Mutating a nanobody against a DUF1878 protein

The nanobody covers a patch of helices and loops on a DUF1878 domain-containing protein from Bacillales, where proline, methionine and leucine side chains lie among polar and charged ones. All structures here, and all verdicts on whether a mutation helps, harms or preserves binding, are computed rather than measured.

Target: MDLIKEVTLLRYQFRLMQSMIQSDEFPFYRFVIDYEFEEEQVNALRKILIAFHDRLTREEVSIFAQNDHLFSKFKLPLDMLYSPQKPNLDEFKLYITKIFYQEFELKYLLLSLKKQCIFVNVCDYLLEQLQISNKV

Starting nanobody: QWQLVESGGGLVQAGGSLRLSCTASGFTFSDLDLGWYRQTAGNEREWVAFIFSDGIILYADSVKGRFTISRDNAKNTVYLQMNSLKPEDTAVYYCATYDYSPDSQKSYWGQGTPVTVSS

Predicted complex (target, then binder):
């Protein structure tokens, strides 16, 4: 077993795969790679987006991950996240601040998600509030 | 042990104001993320305003611009100033803090203080 050889081969194969990908098809994954998001950060973001989707569509809010260690790790207030009330931009910004130490503009994160068809209704809702916030 | 005690609720006419207080004991207050929830008859509790230990403040859309949350760490107290009250604000208001520990991950609640806004 030669771990260095295997890692070197995987890095080469990964670089080849990156050069074959059209970034306009996977803008969120490109964003994740470019800003070096960790898997646990992306998983936490997905849980936030699922909760926002459920709250915006007035579907039953999923709490299956209530004892999820990601929420303890990032200090996310679950009673707020899984409340039936309509979410807002300031709440989303709080969660982004708790999950990510990387510096990026929220607008471009949301656009990358939308262009990859990830929770488009949530992205549109939050993008509209960003436009209003920028005018004030 | 720990304790959250709300006060300041009562009956008020629409357009009026009330100030709610919540005193915390048995905690290191400056470390707490504290907030206000409310519950109307037959409904789930909803969060109203939250103030975090790092100074971030959140409001629900229904109260933004009318309610102001603040904290006084020297008095171990969080306040909710409620202005321009509407009949829709009628509820029992609860002070709460959240325990982020992996073994707990739950809210701790006060007993609640009723607020009635009459037309």

Numbering is sequential along each chain and follows no antibody scheme. Residues are the nanobody's unless marked as the target's. Each mutant is compared with the parent sequence, the best design so far.

1. With serine in place of Ile56, tryptophan in place of Tyr98 and leucine in place of Ser101, predicted affinity moves upward. In CDR3, Trp98 still rests against target Pro77 and adds a hydrogen bond to target Asp79. Gln105 shifts to meet the target's Pro77 and hydrogen-bond to its backbone at Leu76 and Leu78. Ser56 and Leu101 only graze the target. No mutation can be credited alone, and all three enter the parent sequence.

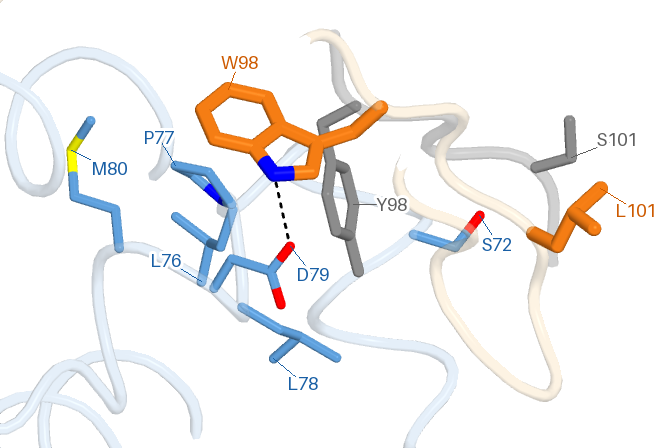
Tryptophan in place of Tyr98 and leucine in place of Ser101, old side chains gray and new orange, with target Ser72, Pro77 and Asp79 in blue. Here and below, any dashes link polar atoms that lie close in one sampled model; the text follows the consensus of the predictions, so the two can differ.

2. Per the model, tyrosine in place of Phe52, tryptophan in place of Tyr59 and threonine in place of Ser104 probably lower affinity sharply. In CDR2, position 52 keeps target Leu94 but loses target Lys98, while Gln105 lets go of the target's Leu76–Leu78 stretch. The mutations' effects cannot be separated, and the parent sequence stands.

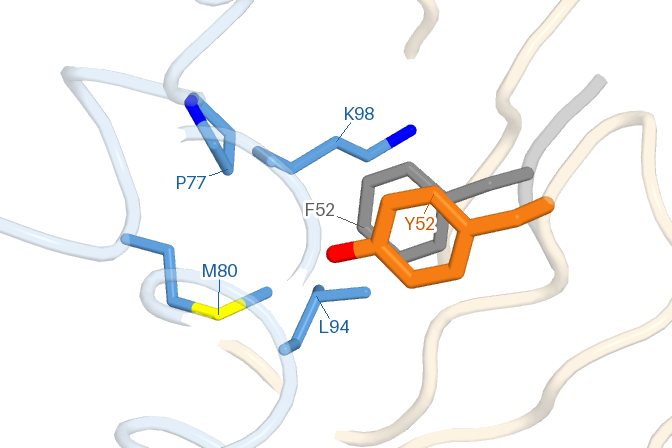
Tyrosine in place of Phe52, with target Leu94 and Lys98.

3. Predicted binding with glycine in place of both Phe52 and Leu58, and arginine in place of Ser107, trails that of the parent sequence. Arg107 forms a salt bridge with target Asp79, but the glycines give up CDR2 packing on the target's Met80, Glu91 and Lys98, among others. That loss plausibly outweighs the new charge pair.

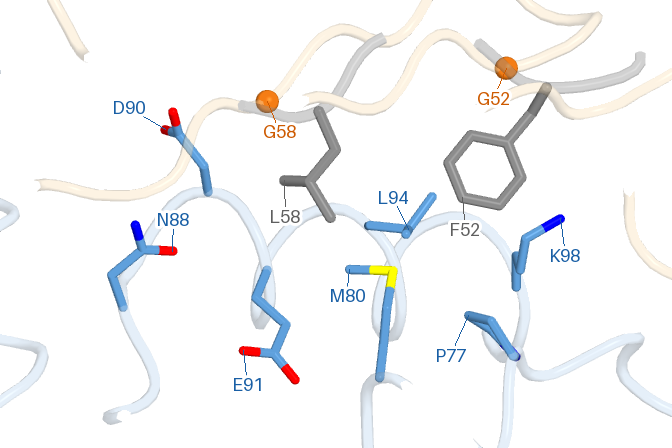
Glycine in place of Phe52 and Leu58, with target Met80, Glu91, Leu94 and Lys98.

4. With valine in place of Leu34, computed binding falls. Neither side chain at this CDR1 position makes lasting contact with the target, yet Gln105 loses its hold. The shorter valine may alter the internal packing that supports CDR3.

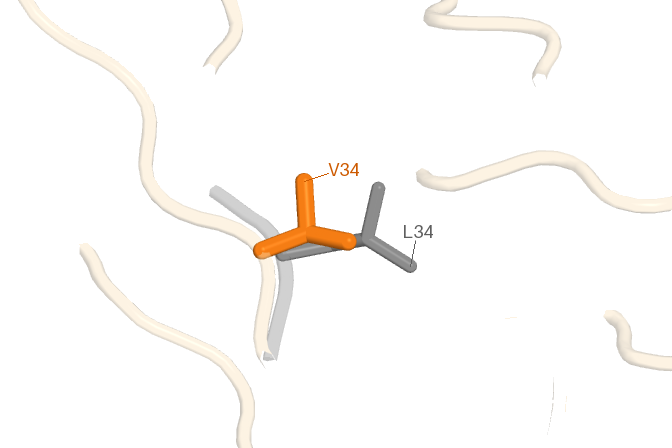
Valine in place of Leu34, with no target residue near enough to draw.

5. With methionine in place of Trp98, modelled binding appears greatly diminished. Tryptophan lies against the target's Pro77 and Asp79 and hydrogen-bonds to the latter. Methionine offers neither a flat ring nor a side-chain donor, a likely cause, though the mutant cannot be placed reliably enough to inspect its contacts.

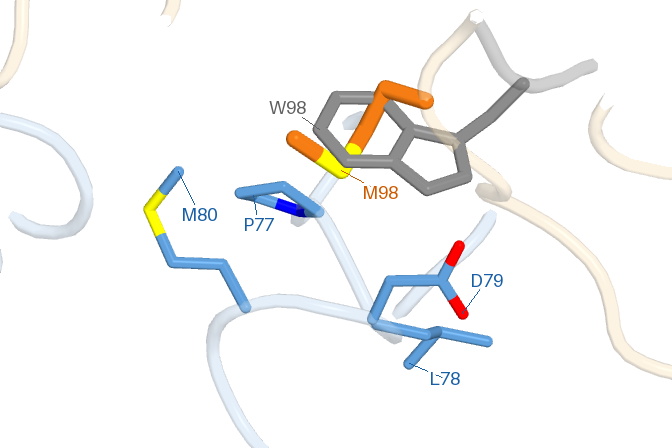
Methionine in place of Trp98, with target Pro77 and Asp79.

6. If isoleucine were put in place of Ser56, tyrosine in place of Trp98 and glycine in place of Pro102, binding would be expected to suffer. Ile56 regains target Leu94, but Tyr98 lacks the hydrogen bond to target Asp79, and Gln105 slips toward target Phe71 and Ser72. Trading rigid proline for glycine may also loosen CDR3.

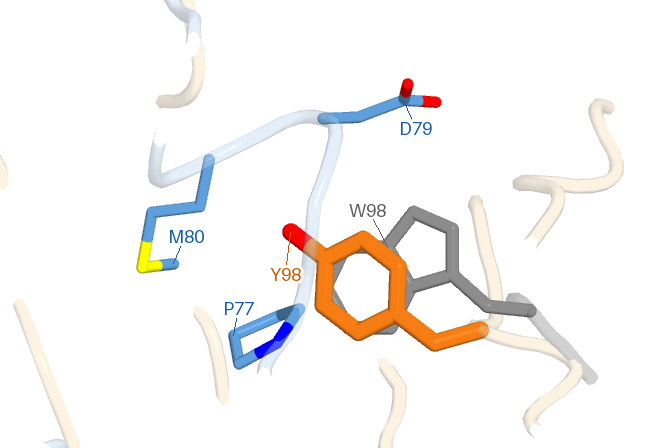
Tyrosine in place of Trp98, with target Pro77, Asp79 and Met80.

7. With aspartate in place of Tyr100, predicted affinity moves downward. This CDR3 tyrosine spreads across the target's Lys75, Leu76 and Pro77, whereas aspartate merely brushes target Lys75. An opposite charge beside that lysine seems a poor substitute for a broad ring.

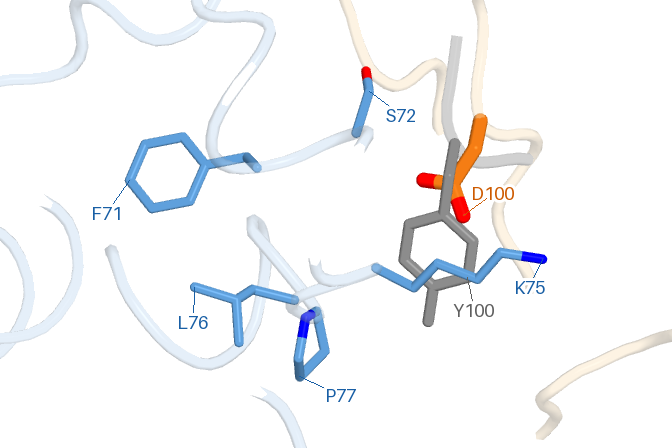
Aspartate in place of Tyr100, with target Lys75, Leu76 and Pro77.

8. Per the model, alanine in place of Tyr59 probably lowers affinity steeply. This CDR2 position loses its backbone hydrogen bond to target Asn88, Trp47 loses a hydrogen bond to target Gln85, and Gln105 partly detaches. Alanine has the same backbone groups, so the ring may matter mainly as a structural support.

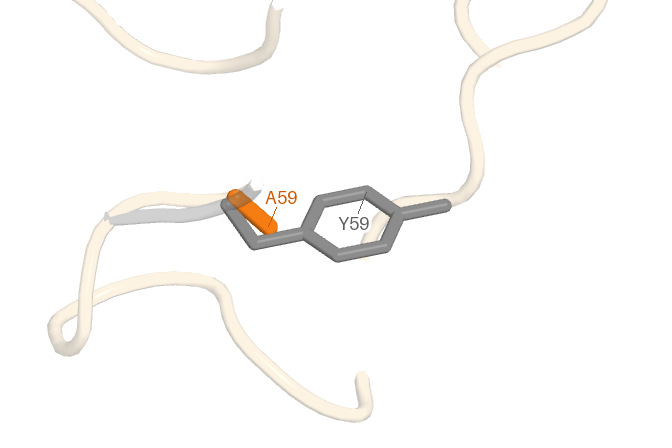
Alanine in place of Tyr59, with no target residue near enough to draw.

9. Computed binding with tyrosine in place of both Asp33 and Asp103, and glutamate in place of Leu101, lags far behind that of the parent sequence. In CDR3, position 103 trades a backbone hydrogen bond to target Asn67 for packing. Tyr33 reaches from CDR1 to target Pro77 as Gln105 leaves it, perhaps through crowding, though no single mutation can be blamed.

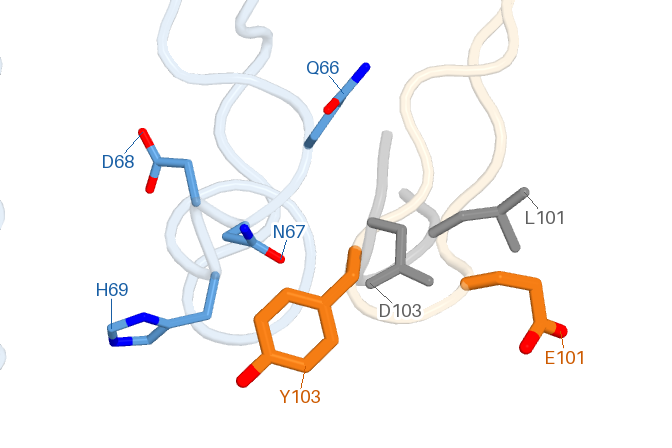
Tyrosine in place of Asp103 and glutamate in place of Leu101, with target Asn67, Asp68 and His69.

10. With tyrosine in place of Phe50, predicted binding falls sharply. Either ring at this CDR2 position touches target Met80, but Gln105 moves away to target Asn67 and Asp68. The added hydroxyl may fit poorly in this largely nonpolar spot.

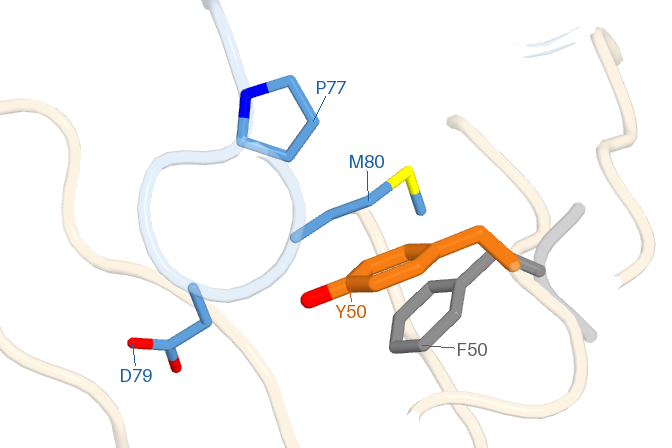
Tyrosine in place of Phe50, with target Pro77, Asp79 and Met80.

11. With phenylalanine in place of Tyr59, glycine in place of Asp103 and asparagine in place of Ser107, modelled binding appears essentially unaffected. Backbone hydrogen bonds to target Asn88 and Asn67 fade, but Asn107 still hydrogen-bonds to target Asp79 and Gln105 stays put. The losses may be minor or offset by added packing. The parent sequence is kept.

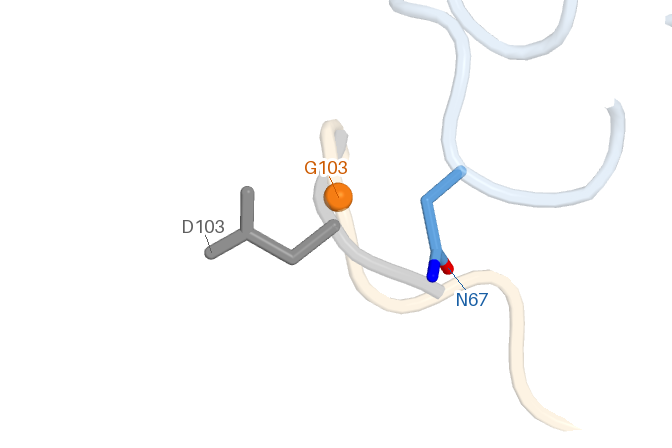
Glycine in place of Asp103, with target Asn67.

12. If methionine were put in place of Leu34, isoleucine in place of Ser56 and tyrosine in place of Trp98, predicted binding would be compromised. Ile56 meets target Leu94 and Tyr98 lies along target Pro77–Asp79, but the hydrogen bonds from positions 98 and 105 disappear. Extra packing apparently does not replace them.

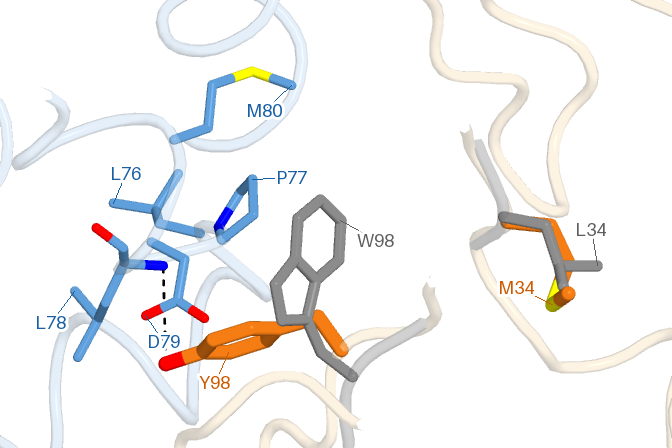
Tyrosine in place of Trp98 and methionine in place of Leu34, with target Pro77, Leu78 and Asp79.

13. With phenylalanine in place of Gln105, computed affinity moves downward. The ring settles against the target's Leu78 and Asp79 but cannot hydrogen-bond to its backbone as glutamine's amide does. This single mutation suggests that those bonds themselves contribute.

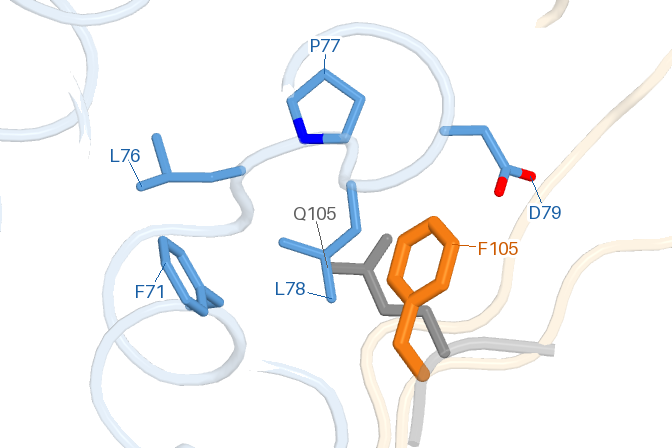
Phenylalanine in place of Gln105, with target Leu76, Leu78 and Asp79.

14. Per the model, threonine in place of Ser104 probably lowers affinity. Serine only skims target Asn67, and threonine makes no stable contact. Neighbouring Gln105, however, abandons target Leu76–Leu78 for target Asp68, suggesting that the branched side chain reshapes CDR3.

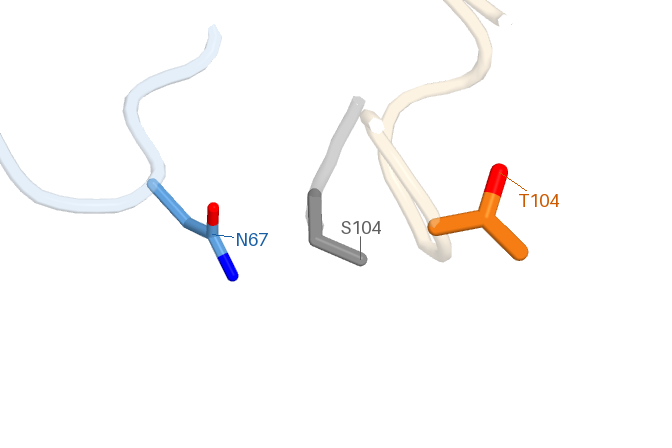
Threonine in place of Ser104, with target Asn67.

15. Predicted binding with arginine in place of Tyr100 falls far short of the parent sequence's. Like aspartate, arginine keeps only a glancing contact with target Lys75, and this time Gln105 loses both hydrogen bonds too. Since both charges fare badly, the missing ring is the likely common cause.

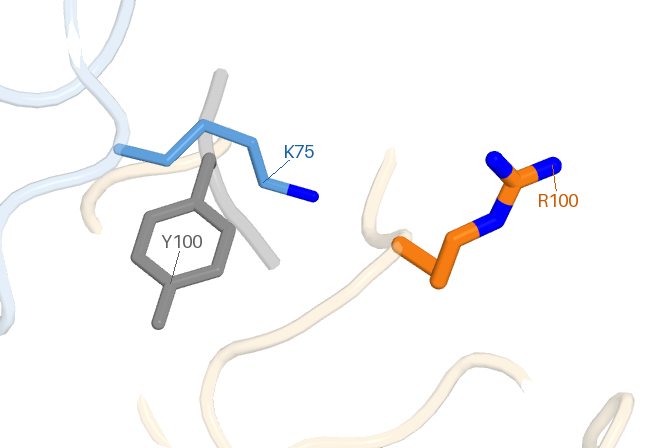
Arginine in place of Tyr100, with target Lys75 and the old binder laid onto the new pose.

16. With glycine in place of Ser104, computed binding rises. Glycine hardly reaches target Ser72, and the gains lie elsewhere: framework Tyr37 hydrogen-bonds to the target backbone at Asp79 and Met80, and Asp54 forms a salt bridge with target Lys98. Tyr100 loses its backbone bond to target Ser72. Glycine's flexibility may let the nanobody seat better, and the mutation is kept.

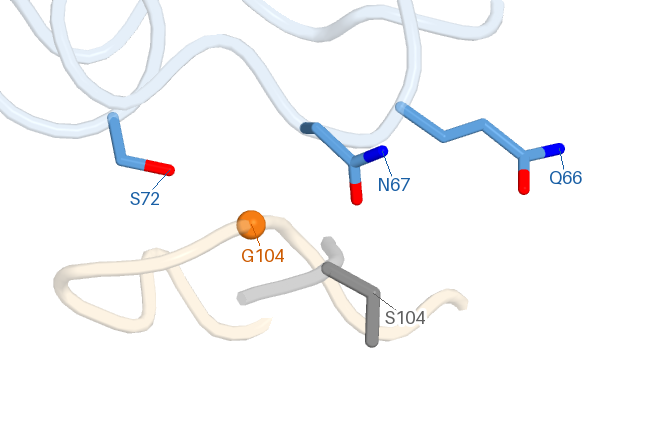
Glycine in place of Ser104, with target Gln66, Asn67 and Ser72.

The best design is mutant 16, which carries Ser56, Trp98, Leu101 and Gly104. It is predicted to bind far better than the starting nanobody, and its interface is modelled with moderate confidence.

Final nanobody: QWQLVESGGGLVQAGGSLRLSCTASGFTFSDLDLGWYRQTAGNEREWVAFIFSDGSILYADSVKGRFTISRDNAKNTVYLQMNSLKPEDTAVYYCATWDYLPDGQKSYWGQGTPVTVSS

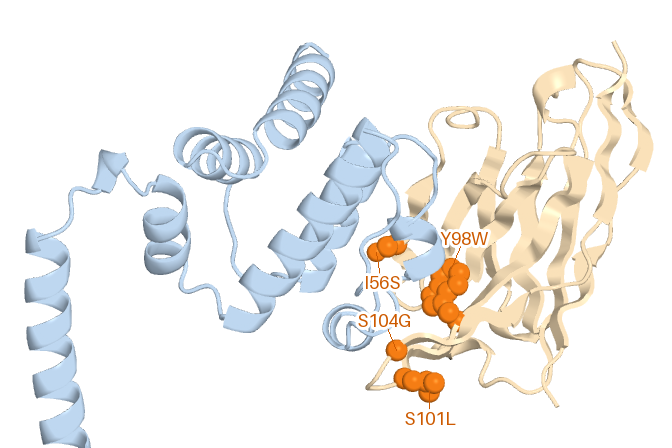
The final complex, target pale blue and nanobody pale orange, with side chains that differ from the start as orange spheres.

The predictions favor a binder that surrounds target Pro77, with tryptophan at 98, tyrosine at 100 and glutamine at 105 bonding to the backbone on either side of the proline. Beside these, Trp47, Phe50, Phe52 and Leu58 form a hydrophobic cover over target Met80 and Leu94. Polar partners complete the interface: Tyr37 and Ser107 with target Asp79, Asp61 with target Asn88, Lys64 with target Asp90, and Asp54 with target Lys98.

They also favor glycine at 104, leucine at 34 and tyrosine or perhaps phenylalanine at 59, all probably acting through the nanobody's shape. They disfavor methionine at 98, a charge at 100, branching at 104, phenylalanine at 105 and a hydroxyl on Phe50. Above all, they argue against disturbing Gln105: every mutant predicted to be weaker, where it could be placed on the target, loses at least one of that residue's contacts.